A tyrosine marks this site, standing at the end of a beta strand just before a glycine-rich loop. It belongs to the target, an ABC transporter domain-containing protein, possibly shown here as a single domain. All structures and binding outcomes below come from computation, and none has been measured.

Target sequence: MSGGMIDLVVQKTLTSAARVFSLDIAVRSDSRRVVLYGPSGAGKSLTLRAIAGLMTPERGRIMLNGRTLFDHADGINLSAQERRVGYLFQDYALFNHLTVAQNIAFGLKRGWSNPPRRTHDPRVQQWIDMFELGNVAANFPTQISGGQRQRVALARALIAEPSMLLLDEPFAALDPACRC

Starting minibinder, the first baseline: MKLAKLAPNPDEVIIIDGPISPEERKRDRKKLSDILRLIDKYERIRRKGNPGKSSSLVVIIVIFVEN

Here is the predicted structure of the unmutated complex.
Amino acid sequence: MSGGMIDLVVQKTLTSAARVFSLDIAVRSDSRRVVLYGPSGAGKSLTLRAIAGLMTPERGRIMLNGRTLFDHADGINLSAQERRVGYLFQDYALFNHLTVAQNIAFGLKRGWSNPPRRTHDPRVQQWIDMFELGNVAANFPTQISGGQRQRVALARALIAEPSMLLLDEPFAALDPACRC
Amino acid sequence: MKLAKLAPNPDEVIIIDGPISPEERKRDRKKLSDILRLIDKYERIRRKGNPGKSSSLVVIIVIFVEN
């Protein structure tokens, strides 16, 4: 089943007090797995935000896996919730006041309330087992390794079974010295 | 930035980059392999538990390198 098509055209001009930045990116791939390497800058992270529905392009089209998320010409602009995107932020954005299990369960939340401390949701336990987090499930993010935090963030992003997964600088929190 | 590539295998990782040194590419290769292995584990388990659900997960990874 070859459903991993990616077709992105994103055009956006951003003006701040200090500068003008123009995003103009076009990516087309028959592969469902694409890595964008490049110099430091806002363009690639903004592209991920455009795909996730966290930034609206001025022009272009975003199609992933046969599904149109945004099309300026046709007036299509799905909300972030409708897009069903898993997003792993650069700093992982784990909640340090919630346990590993609570952070993973948060991926299923649609409101603002914290998940219960003692979640027994089978999906949460399945992820804890799959990513070998059983010995730290009750720990807080500050008490676990960077590699464990990466796995927690990935589990949180995947537990809702998204159709797409966006990883923004996923190595940044593992080894800051390697981020030279 | 305008990049377009066709992959012969839909599971093949396509790297779309600007200028990057060989040392930077080698350094990141292991970390990329490690995270892709976790994603592969998820997809393998998911397909086994849900055989009627055949849609592929689309993955886009951004990695910045120092200029």

The tyrosine is target Y37. The binder's first strand pairs with the target strand carrying it, while its second runs between that strand and target S163 to E169. The binder's helix lies against target M130, L154 and F171. Mutations always refer to the binder.

Round 1 tries P10K, I15D, I16Y and I61V. Predicted affinity falls relative to the baseline. Binder positions 15 and 16 lose their hold on the strand around target Y37, and K10 gives up the proline's backbone hydrogen bonds. V61 keeps isoleucine's partners, so the loosened first strand is the likelier cause.

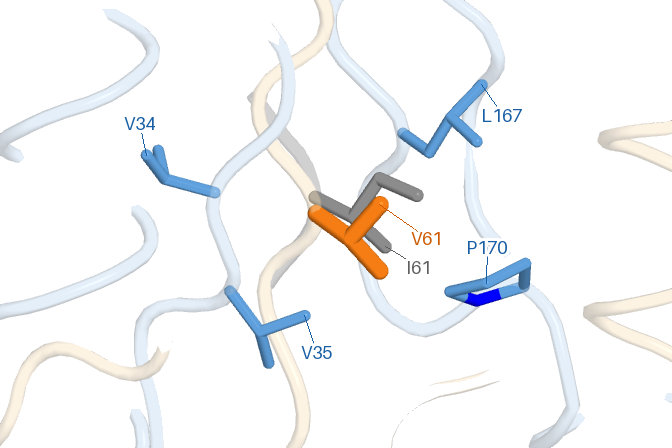
I61V beside target V34, V35, L167 and P170, with the old side chain gray, the new one orange and target residues blue. Only one of the repeated predictions is pictured each time, with dashes for its possible hydrogen bonds; the discussion ignores those that don't recur across predictions.

Round 2 tries L3M, L57Y, F64Y and E66V. This variant is predicted to bind far less favorably than the baseline. M3 loses its backbone pairing, and Y57 no longer rests against target P162 to L165. Y64 adds hydrogen bonds to target S45, apparently too little compensation. Position 66 makes no lasting contact either way.

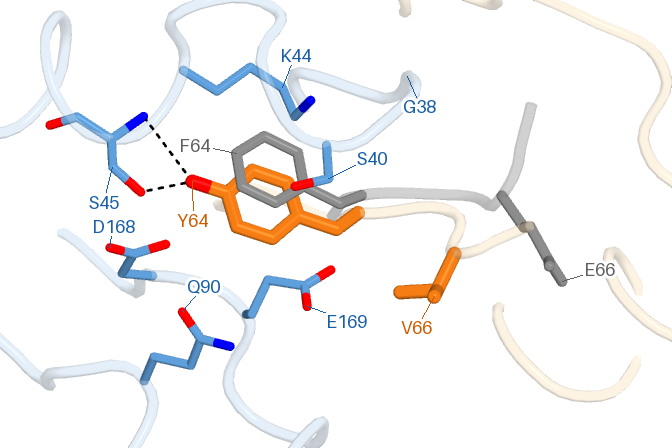
F64Y and E66V, with target S40, K44, S45 and E169.

Round 3 tries E12T, K31L, I63V and F64S. Predicted binding improves, and all four mutations enter the baseline. L31 extends a nonpolar contact from target F171 to L174, and S64 trades ring packing for a side-chain hydrogen bond to target E169. V63 keeps its backbone pairing, while T12 meets target R33. The first strand also shifts register, pairing binder V13 with target R33 and V35. No mutation can be credited alone.

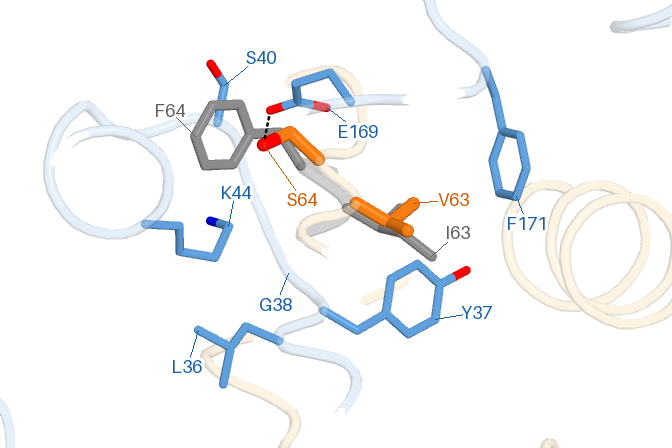
I63V and F64S, with target Y37, K44, E169 and F171.

Round 4 tries R27Q, I61Y, V63H and S64T. The modelled hold is much looser than the baseline's. Q27 leaves target R179, and H63 loses target F171, which Y61 now touches. T64 adds a hydrogen bond to target K44. The backbone pairing survives, suggesting that the rings at 61 and 63 suit this nonpolar patch poorly.

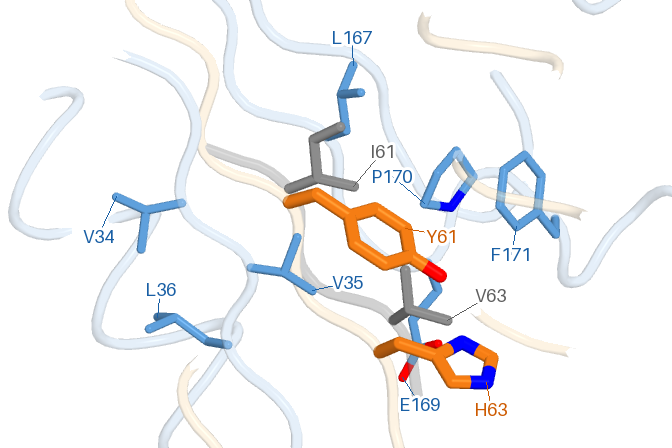
I61Y and V63H, with target V35, L167, P170 and F171.

Round 5 tries L32D, D40Q, Y42R and R46M. Predicted affinity drops sharply. D32 brings a charge to where leucine covered target V35 and F171, and now only grazes them. Q40 forfeits the salt bridge to target R33, and R42 keeps target W127 but loses L158. Position 46 stays peripheral. The helix seems to suffer both nonpolar and electrostatic losses.

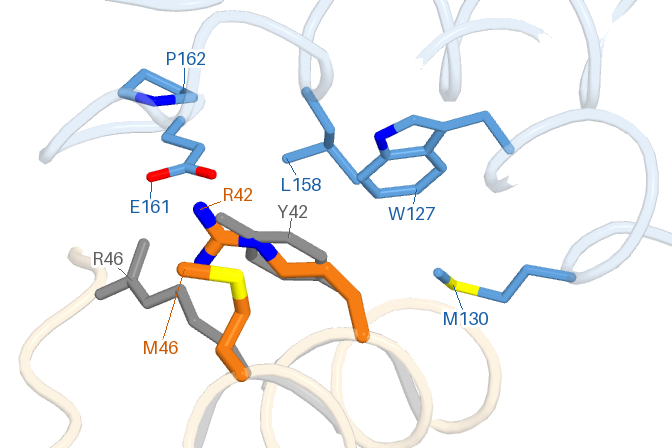
Y42R and R46M, with target W127, L158 and E161.

Round 6 tries V13P, I15D, V58P and I61V. The modelled complex is far less favorable, and the binder shifts position. P13 and D15 lose their target contacts, and P58 loses its backbone bond to target S163. Proline has no amide hydrogen to donate, which plausibly disrupts both strands. V61 retains its contacts.

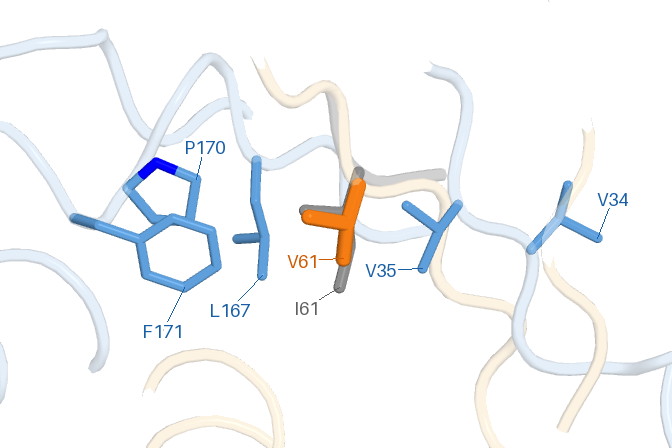
I61V, with target V34, V35, L167, P170 and F171.

Round 7 tries L6M, R27V, R46E and I61F. Computed binding deteriorates markedly. F61 loses target P170, V27 moves from target R179 to Y37, and E46 drifts from the like-charged target E161. M6 remains uninvolved. An awkward ring at 61 may contribute, but these modest changes do not explain so large a drop.

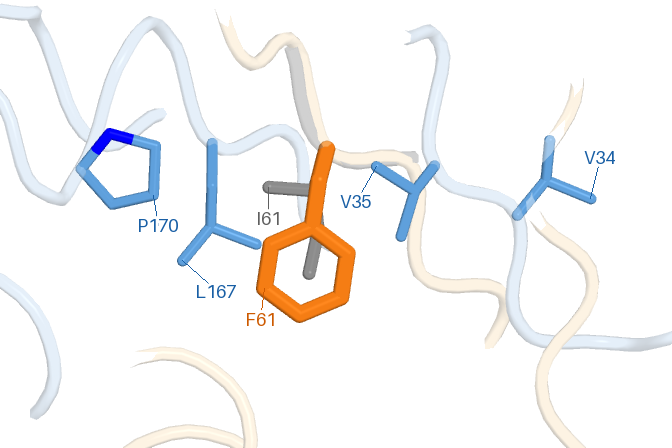
I61F, with target V34, V35, L167 and P170.

Round 8 tries L38A, E43K, I45V and S64T. The predicted hold is far looser. A38 no longer reaches target R151 or L154. K43 replaces salt bridges to target R32 and R33 with a positive charge beside R33, so repulsion and lost packing are likely causes. V45 still touches target M130, and T64 again reaches target K44.

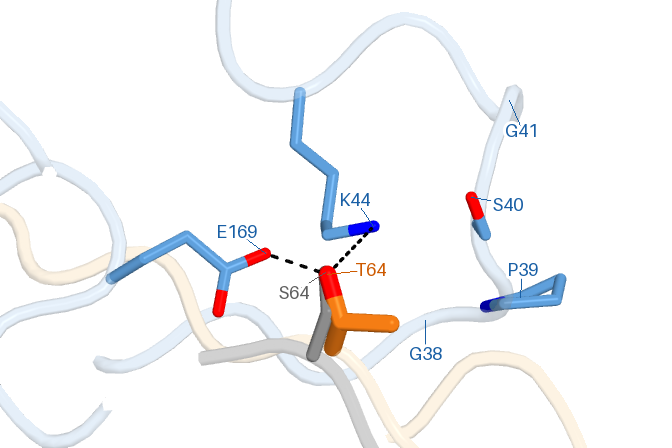
S64T, with target S40, K44 and E169.

Round 9 tries R27E, L32V, I45N and I60W. Expected affinity falls. E27 leaves target R179, while V32 and N45 keep their partners. W60 reaches further, to target L8, V27, V34 and I51, but binder S64 loses its backbone bond to target E169. The bulky ring may distort the strand despite touching more of the target.

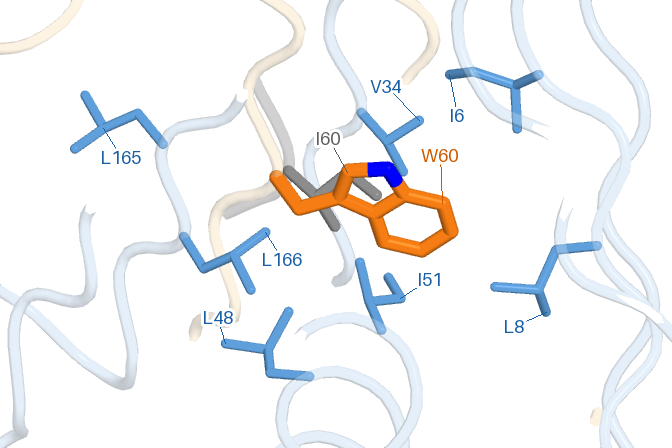
I60W, with target I6, L8, V34, L48, I51 and L166.

Round 10 tries R27M, L31A, L57F and V62A. The variant is predicted to bind less favorably than the baseline. A31 loses target L174, and A62 loses side-chain contact with target L36 and E169, suggesting that alanine underfills both sites. M27 turns to target Y37. F57 gains target L158 but drops its backbone bond to target R32.

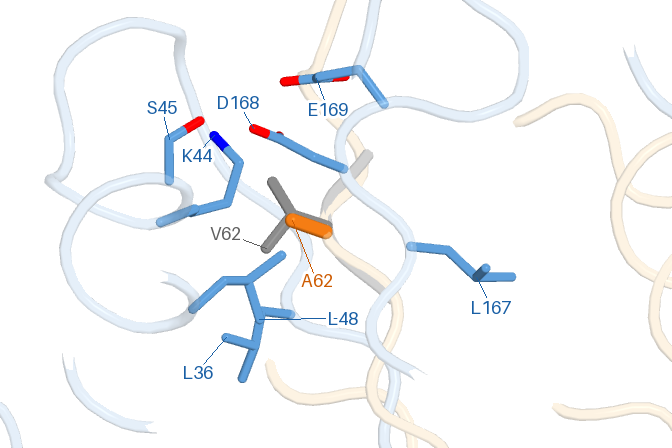
V62A, with target L36, K44, L48 and E169.

Round 11 tries I16P, E24I, Y42L and I60Y. Predicted binding deteriorates greatly, and the binder settles differently. L42 leaves target W127 and L158 for L154 and L167, while Y60 abandons target I6 and L166. I24 loses a hydrogen bond to target Y37, and P16 remains marginal. Binder L32 also lifts off target V35 and F171, so the rearrangement obscures individual effects.

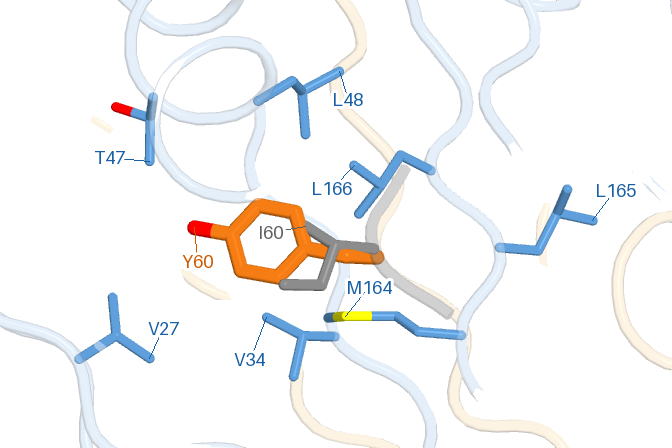
I60Y, with target V34, L48, M164 and L166.

Round 12 tries I16Y, E24Q, L36F and V62I. The computed hold is firmer, and all four mutations are carried forward. Y16 now lies against target Y37, and F36 covers target R33 and V35, where their predecessors made only glancing contact. I62 stays against target L36, K44 and L48. Fuller packing probably outweighs the hydrogen bond to target Y37 lost at position 24. Since I16Y also appears in round 1, before the register shift, its value may depend on context.

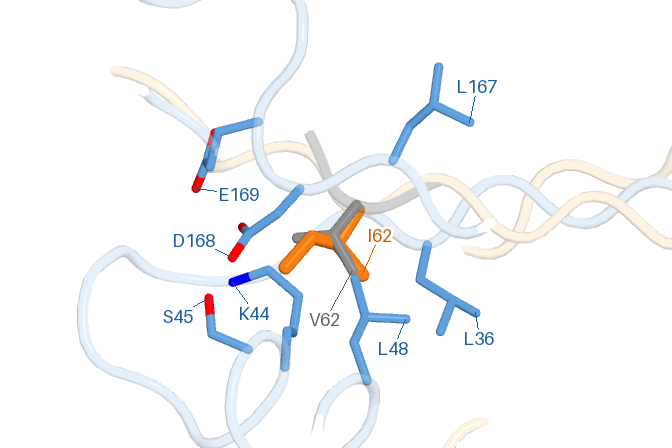
V62I, with target L36, K44, L48 and E169.

Round 13 tries A7G, Y16R, R27Y and L31S. Predicted affinity falls against the new baseline. S31 in the binder loses target L174, as alanine did, again suggesting a need for nonpolar reach. Y27 leaves target R179 and merely brushes F171 and L174. R16 still meets target Y37, and G7 loses only a faint contact.

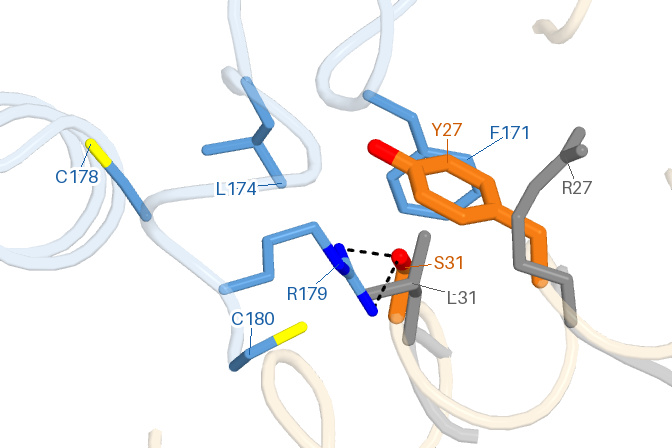
L31S and R27Y, with target F171, L174 and R179.

Round 14 tries I15V, R27A, Y42W and I60L. The variant is expected to bind about as favorably as the baseline, which stays in place. V15 preserves the strand pairing. W42 keeps target W127 and L158 and adds a hydrogen bond to the L158 backbone. L60 retains target L166, trading I6 for V34, L36 and L48. A27 loses target R179, so that contact appears dispensable, unless gains elsewhere mask its loss.

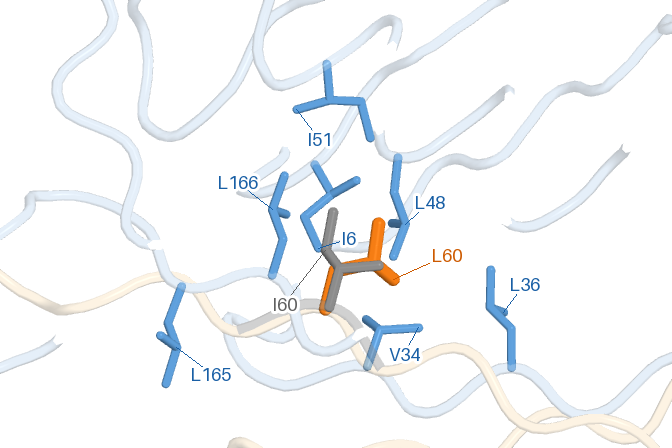
I60L, with target I6, V34, L36, L48 and L166.

Round 15 tries V13P, D28N, I61V and S64A. Modelled binding deteriorates sharply. P13 loses its backbone bonds to target R33 and V35, and A64 loses its hydrogen bonds to target E169, both plausible causes. N28 keeps target Y37 but not F171. V61 again keeps its partners, so its own effect remains unresolved.

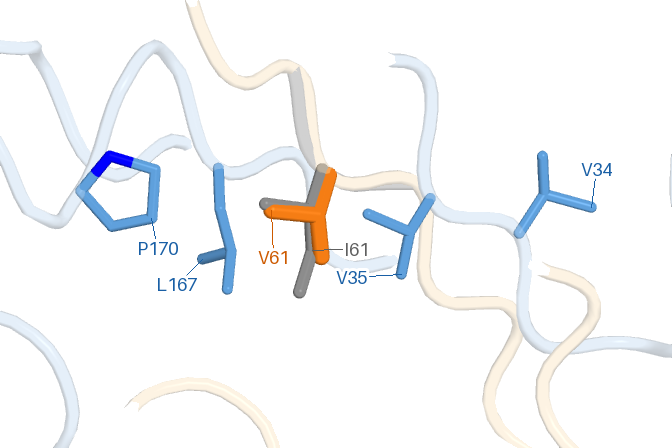
I61V, with target V34, V35, L167 and P170.

The best design is the round 12 variant, predicted to bind far better than the start. It carries E12T, I16Y, E24Q, K31L, L36F, V62I, I63V and F64S.

Final binder: MKLAKLAPNPDTVIIYDGPISPEQRKRDRKLLSDIFRLIDKYERIRRKGNPGKSSSLVVIIIVSVEN

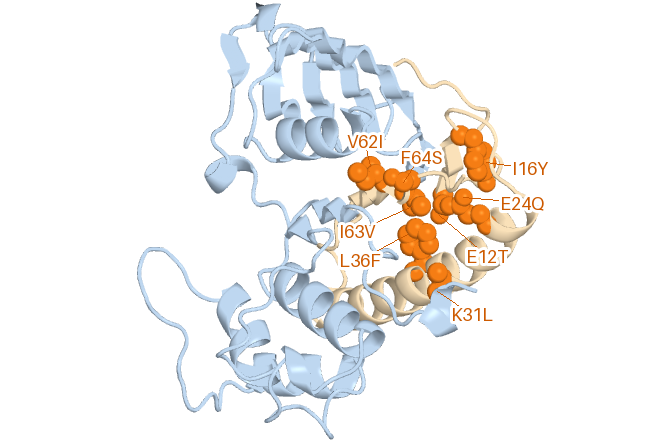
The final complex, with the target pale blue, the binder pale orange and side chains that differ from the start as orange spheres.

The predictions favor a binder that completes the target's sheet, although grouped mutations leave each preference an inference. Binder positions 13, 15 and 58 to 63 supply the backbone pairing and suit valine or isoleucine. Leucine also seems tolerated at 60, isoleucine is favored at 61 and 62, and serine at 64 bonds to target E169. Tyrosine at 16 lies against target Y37.

On the helix, the predictions favor leucines at 31 and 32 over target F171, phenylalanine at 36, leucine at 38 against target L154, and tyrosine or tryptophan at 42 against target W127 and L158. Acidic residues at 40 and 43 complement the target's R32 and R33 patch. The predictions disfavor proline in the strands, aromatic rings at 60 and 61, aspartate at 15 or 32, small side chains at 31, 38 or 62, and a positive charge at 43.